# Side-chain swaps in a nanobody against a DUF7673 protein

The target is a DUF7673 domain-containing protein from Burkholderiales.

Target sequence: MLDRPDHRAGLPTPSDEAPMSPDAIEAALTEFDTRSRQATQAGAQAFARLLKLAEERDSGQIPRIARFLAATYNGRAFKFDLFELRAVDIAISDDILCCLDALRWGRADLHTLIPDGDARVRAVIESWGLRWPDGS

Starting nanobody, numbered sequentially along its chain: QVQLVESGGGLVQAGGSLRLSCAASRSDVLILQIGWYRQAPGKQRELVADILGDTFTTYADSVKGRFTIARDNAKNTAYLQMNSLKPEDTAVYYCNANVLVGDFEELWGQGTQVTVSS

A model of the two together, with the target as the first chain:
């Protein structure tokens, strides 16, 4: 009956799989690098737009942007409620998604992609009254 | 209006060094990304180096270890230090930047000739 797939259903033995060719490996690494750099650049532009809004505007949406920026700066200290994506203009939610695409690749923290971004994000956190956990 | 002002090109012997500069004409705009492309006669324009934000750099493989990009945010200026120059580096070098003015705009410098003699 069996060589059952058995205990190994979906898992081929090492000798059954041909390794990727050196050319295929190089092409995959190149695609990964290209995608991650493009996403990082687009996310940096989106982050810069959101940061500018949080620094310069005072509409009902801006606290939601400020909470997002804080969460990207220190996700342990600040949380972002995903349902806030429904409570902002499409252009803002598009920019948040761009930032998330950059963030998941992990090439850099978003605030480091903005000239003087560490100080600017910390100023937004302070100006919108966002509190570090434990009041520190 | 923001313009990119370039300087620093010229003629140099192989093995020599040059430093290119690119400055924004206004200090009150955000330059998110700035760098250089180059174009040799009969060839396509190619990325040489750029810097996104303060520290996120990208280099063409052909220049890694020889060229270094840096920026001075107080002067809205980027620098490309080009060491160990080769005849193959001969090209027109174009400063390129993404700047935030309302929305993002891509700017190009006028180009700076770099010639490396053998």
């Amino acid at each position: 009956m069996l060589d059952r797939p058995d205990h190994r259903a979906g898992l081929p033995t090492p000798s059954d799989e041909a390794p990727m060719s050196p050319d295929a490996i190089e092409a995959a690494l190149t695609e990964f690098d290209t995608r991650s750099r493009q996403a990082t650049q687009a996310g940096a532009q989106a982050f810069a737009r959101l940061l500018k809004l949080a620094e310069e505007r005072d509409s009902g949406q801006i606290p939601r942007i400020a909470r997002f920026l804080a969460a990207t700066y220190n996700g342990r200290a600040f949380k972002f409620d995903l349902f806030e994506l429904r409570a902002v203009d499409i252009a803002i939610s598009d920019d948040i998604l761009c930032c998330l695409d950059a963030l998941r690749w992990g090439r850099a923290d978003l605030h480091t992609l903005i000239p003087d971004g560490d100080a600017r994000v910390r100023a937004v956190i302070e100006s919108w009254g966002l509190r570090w956990p434990d009041g520190s | 209006q923001v313009q990119l002002v370039e300087s620093g090109g010229g003629l140099v012997q192989a093995g020599g060094s040059l430093r290119l500069s690119c400055a924004a004409s206004r200090s009150d705009v955000l330059i998110l990304q700035i760098g250089w492309y180059r174009q040799a006669p009969g060839k396509q324009r190619e990325l040489v180096a750029d810097i996104l934000g303060d520290t996120f750099t990208t280099y063409a493989d052909s220049v890694k270890g020889r060229f270094t990009i840096a920026r001075d945010n107080a002067k809205n200026t980027a620098y490309l230090q080009m060491n160990s120059l080769k005849p193959e580096d001969t090209a027109v070098y174009y400063c390129n930047a993404n700047v935030l003015v309302g929305d993002f705009e891509e700017l190009w410098g006028q180009g700076t000739q770099v010639t490396v003699s053998s």

All structures and outcomes here are computed predictions, not laboratory measurements.

## L32R/L52V

Binder L32 packs against target A44, Q45 and I114, and binder L52 against target T40, Q41, A44 and L113. What happens with arginine at 32 and valine at 52?

Result: The variant scores far below the start and has no reliable pose. A charge in a largely nonpolar patch, a shortened side chain, or both may spoil the fit.

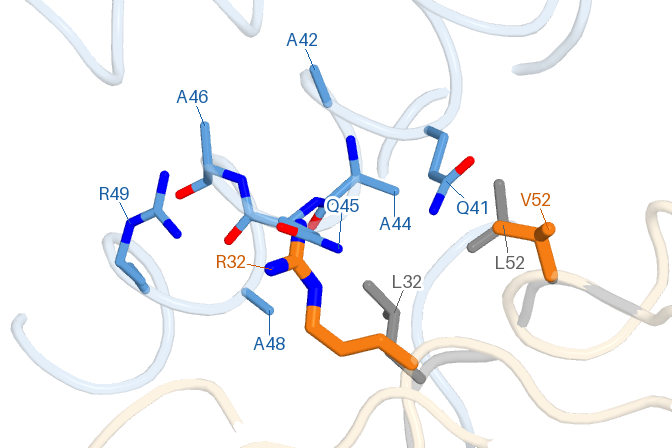
L32R/L52V overlaid on the earlier pose, with old side chains gray, new ones orange and target residues, including Q41, A44 and Q45, blue. These views use one predicted model apiece and draw its polar contacts as dashes; the text goes by what most predictions agree on, which may be fewer bonds.

## T55V/N98Q

Binder T55 has no steady contact, and N98 only grazes target Q41 and Q45. Do swaps at such peripheral positions matter?

Result: The pair is predicted to strengthen binding and becomes the running best. V55 brushes target T112, while Q98 keeps the same light contacts. Binder N73 gains a hydrogen bond to target D116, though binder Q33 stops packing against target Q41. Valine may help settle CDR2, but neither swap is tested alone.

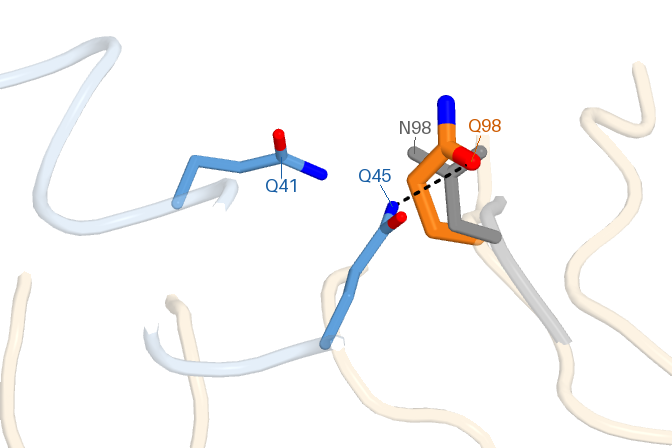
N98Q beside target Q41 and Q45.

## L52I/G53Y

Binder L52 lies against target T40, Q41, A44 and L113, while its neighbor G53 skims target T112 through P115. How do isoleucine and tyrosine fare here?

Result: Predicted affinity is much lower than for the running best, and placement is uncertain. There may be no room for a ring at 53.

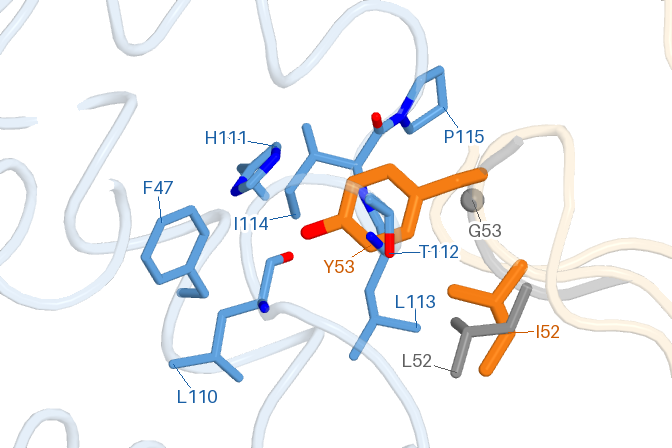
L52I/G53Y overlaid on the earlier pose near target T112 through P115.

## L32E/G53N

Binder L32 contacts target A44, Q45 and I114, and G53 grazes target T112 through P115. What if both become polar?

Result: The variant underperforms badly in silico, with no dependable pose. Burying glutamate is probably costly, and asparagine may crowd the glycine site.

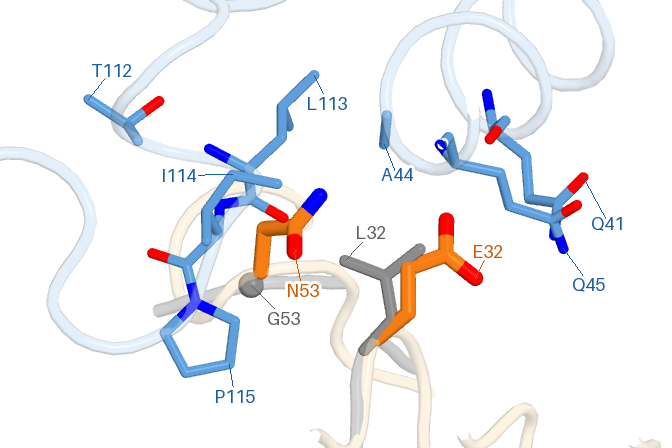
L32E/G53N overlaid on the earlier pose near target A44, Q45 and I114.

## D54N/Q98N

Binder D54 rests on target P115 and hydrogen-bonds to the backbones of T112 and the similarly charged D116. Binder Q98 grazes target Q41 and Q45. What does asparagine do at both positions?

Result: These swaps are predicted to weaken binding greatly. N54 keeps only the T112 backbone bond. Binder L32 loses target I114, and binder N73 its bond to target D116. Aspartate seems to organize this region despite the nearby charge, although the reversion at 98 may contribute.

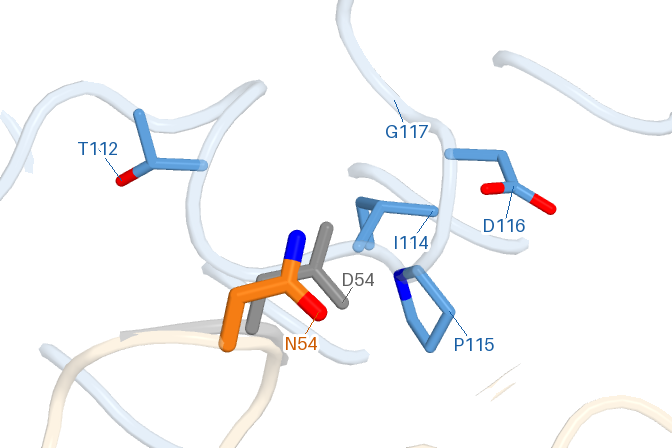
D54N near target T112, P115 and D116.

## F56Y/Q98N

Binder F56 sits against target T40, R107 and L113, and Q98 lightly meets target Q41 and Q45. What follows from adding a hydroxyl at 56 and shortening 98?

Result: This variant scores below the running best. Y56 keeps the same partners and binder G53 gains a backbone bond to target L113, but binder L52 loses target T40 and Q41. The loop may shift, or the cost may come from giving up Q98.

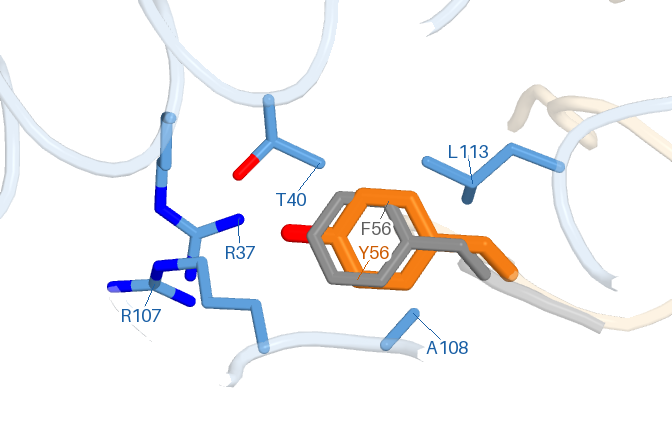
F56Y among target T40, R107 and L113.

## L30Y/I31E

Binder L30 leans on target P115, which binder I31 only brushes. How does CDR1 respond to a ring and an acid?

Result: Predicted affinity is far lower. Y30 still meets P115, but E31 has no steady contact. Binder L32 loses target I114, and binder D54 loses target T112 and P115, suggesting that the disturbance spreads into CDR2.

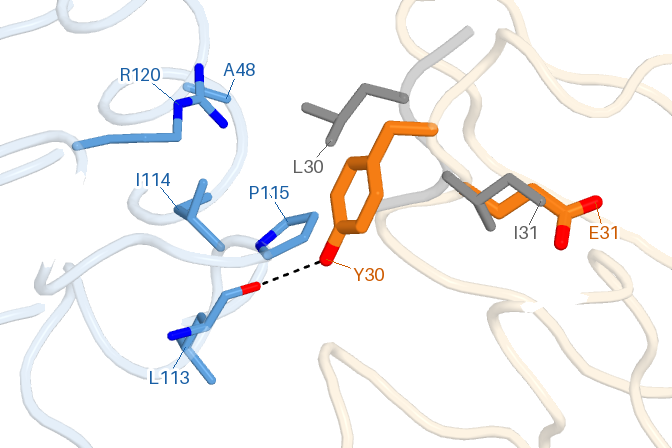
L30Y/I31E near target I114, P115 and R120.

## L32K/L52N/T57S

Binder L32 and L52 cover the patch around target A44, L113 and I114, while T57 grazes target R37. What do lysine, asparagine and serine bring?

Result: The variant scores far below the running best and cannot be placed reliably. Losing both hydrophobic leucines is the likeliest cause.

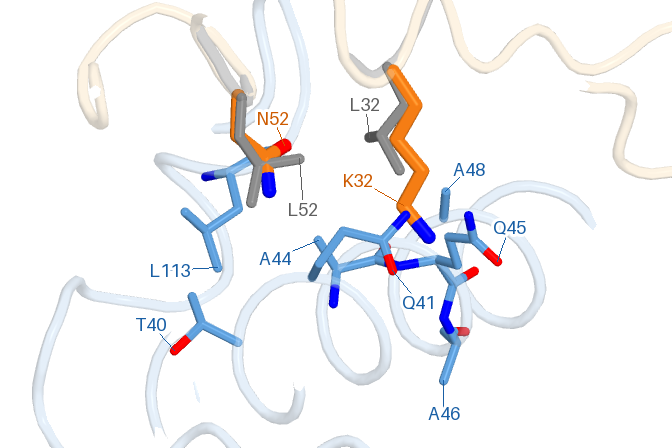
L32K/L52N overlaid on the earlier pose near target A44, Q45 and L113.

## G53Y/F56W/L100M

Binder G53 skims target T112 through P115, F56 meets target T40, R107 and L113, and L100 touches target K52. How do two larger rings and a methionine fare?

Result: Together they are predicted to weaken binding sharply, and no clear pose emerges. Crowding in CDR2 is plausible, as with the earlier replacements of G53.

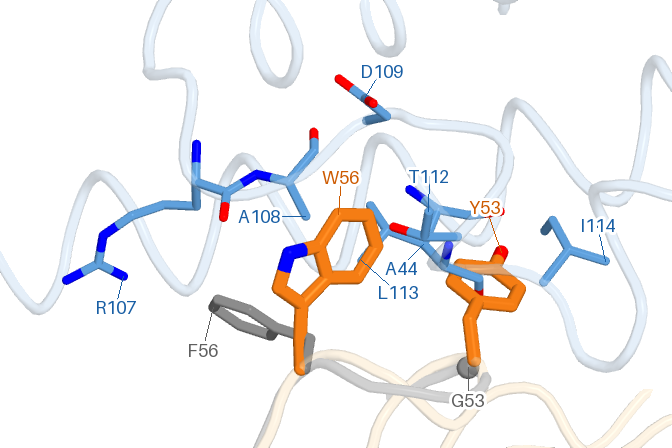
G53Y/F56W overlaid on the earlier pose near target R107, T112 and L113.

## L30I/E106D

Binder L30 contacts target P115, while binder E106 has no steady partner. What do these conservative swaps do?

Result: Predicted affinity is about unchanged, so neither is kept. I30 reaches target R120 as well as P115, but the added contact brings no evident gain.

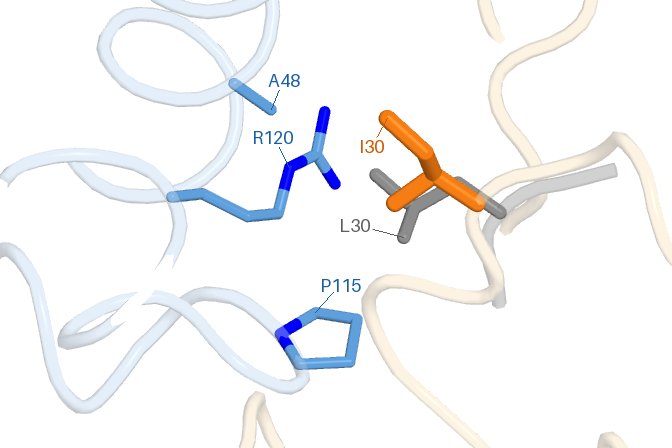
L30I beside target P115 and R120.

## F56D/F104N

Binder F56 packs against target T40, R107 and L113, and F104 against target Q45 and A48. What if small polar residues replace both rings?

Result: In silico, the variant underperforms by a wide margin and lacks a trustworthy pose. Lost nonpolar packing probably outweighs any attraction between the new aspartate and target R107.

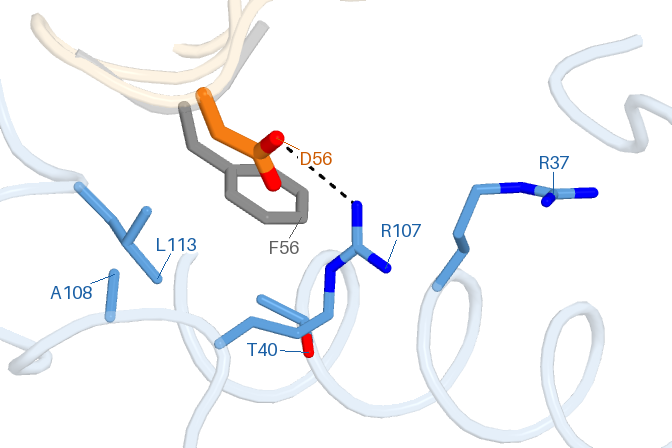
F56D near target T40, R107 and L113.

## L30I/D54N

Binder L30 and D54 both touch target P115, and D54 also bonds to the target backbone at T112 and D116. How do these swaps behave with binder Q98 retained?

Result: The variant scores far below the running best, with its placement unresolved. Since L30I was tolerated earlier, D54N is the likely cause.

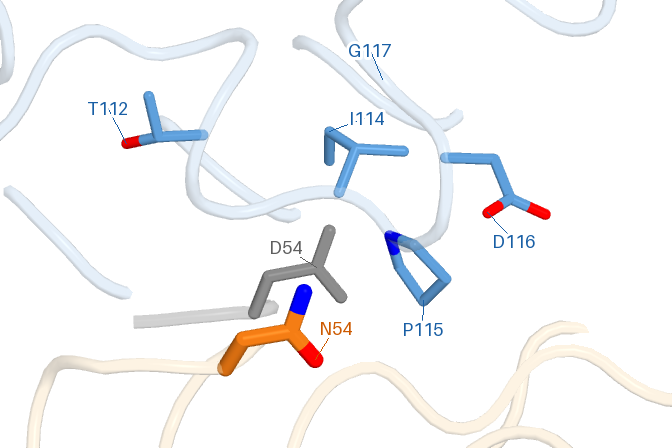
D54N alongside target T112, P115 and D116.

## L52F/D103M

Binder L52 nestles among target T40, Q41, A44 and L113, and D103 forms a salt bridge with target R49. What do phenylalanine and methionine change?

Result: Predicted affinity is much lower, and no pose is convincing. The ring may overfill the leucine's space, and methionine cannot form the salt bridge.

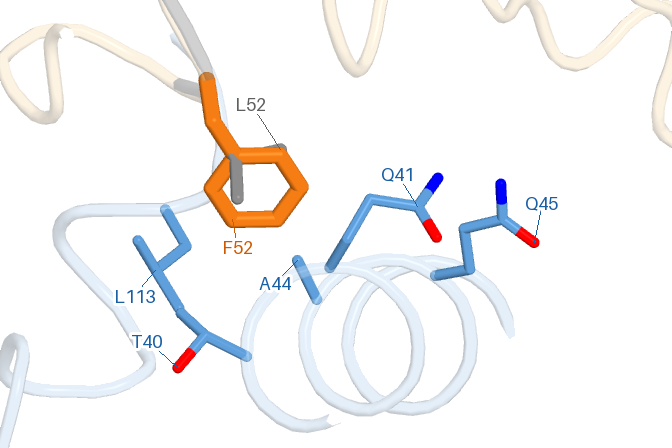
L52F overlaid on the earlier pose near target T40, A44 and L113.

## I31V/F56L

Binder I31 brushes target P115, and F56 lies against target T40, R107 and L113. What happens when both shrink but stay hydrophobic?

Result: The variant outperforms the running best in silico and replaces it. V31 still brushes P115, and L56 keeps R107 and L113. Binder V55 now packs against target T112, while binder L52 loses target Q41. The smaller L56 may let CDR2 seat better, though V31 could share the credit.

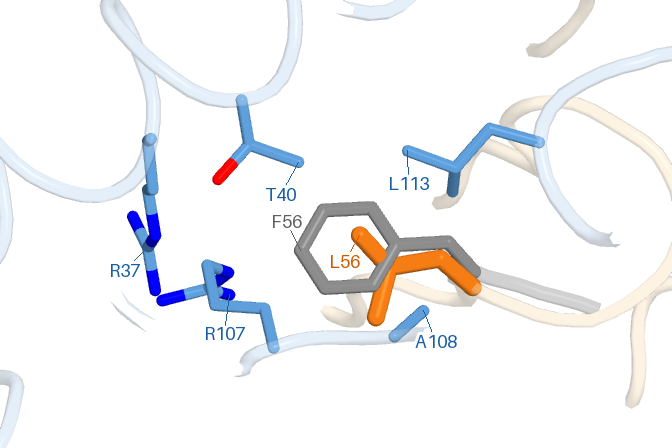
F56L among target T40, R107 and L113.

## L52F/D54Q/L56E

Binder L52 now contacts target T40, A44 and L113, D54 holds target T112, P115 and D116, and L56 meets target R107 and L113. How does changing all three play out?

Result: The swaps are predicted to weaken binding greatly, leaving no reliable pose. Bulk at 52, altered hydrogen bonding at 54 and charge at 56 could each contribute.

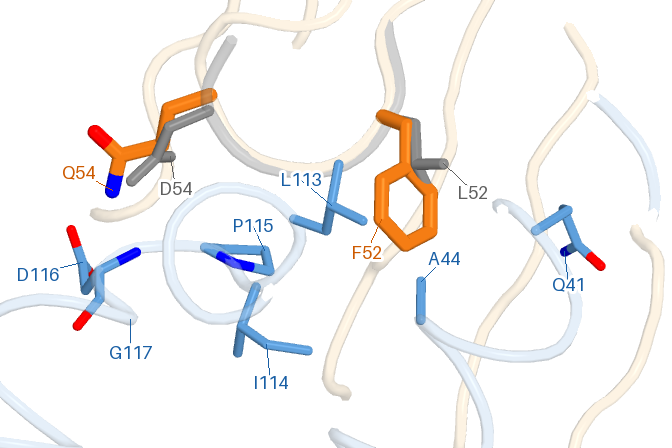
L52F/D54Q overlaid on the earlier pose near target A44, L113 and D116.

## L30T/T58D/G102D

Binder L30 rests on target P115, T58 now only grazes target R37, and G102 has no steady contact. What do a hydroxyl and two acids do here?

Result: This variant scores above the running best and is kept. T30 retains P115 and hydrogen-bonds to target R120, D58 forms a salt bridge with target R37, and D102 has no steady partner. Binder L100 now packs along target A48, R49 and K52, while binder L52 loses target T40. Polar partners for the two arginines plausibly explain the gain, though no swap is isolated.

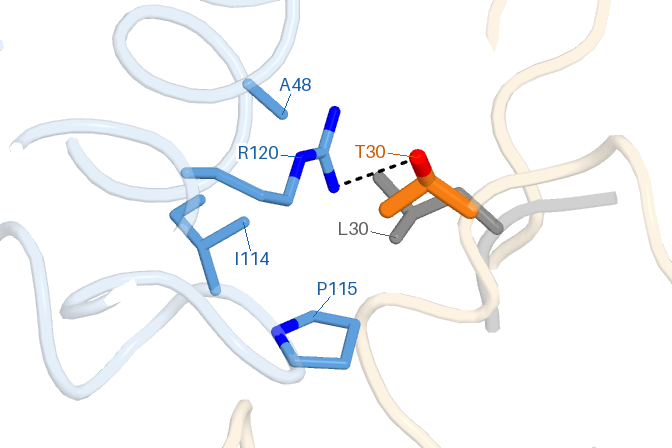
L30T beside target P115 and R120.

## What this target wants

The overall best carries L30T/I31V/T55V/F56L/T58D/N98Q/G102D. Its predicted affinity is far higher than the start's, and its interface is modelled with confidence.

Final sequence: QVQLVESGGGLVQAGGSLRLSCAASRSDVTVLQIGWYRQAPGKQRELVADILGDVLTDYADSVKGRFTIARDNAKNTAYLQMNSLKPEDTAVYYCNAQVLVDDFEELWGQGTQVTVSS

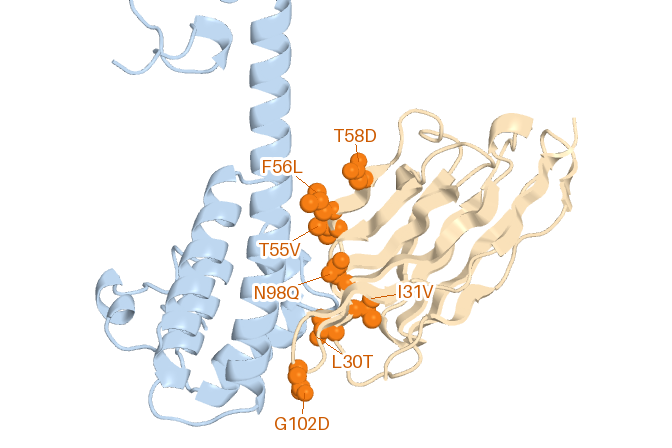
The whole final complex, with the target pale blue, the binder pale orange and side chains that differ from the start as orange spheres.

The predictions favor a medium-sized hydrophobic core: binder L32 against target A44, Q45 and I114, and binder L52 against target A44 and L113. Beside it, they favor glycine at 53 and aspartate at 54 along target T112 through D116, valine at 55 on target T112, and leucine at 56 on target R107 and L113. In CDR3, nonpolar L100 and F104 cover the helix around target A48.

Around this core, the favored design pairs polar groups: binder T30 with target R120, D58 with target R37, Q33 with target Q41, and N73 with target D116.

The predictions argue against charge at 32, reshaping 52, any side chain at 53, amides at 54, and acids or larger rings at 56. Because swaps always came in groups, each of these preferences is an inference.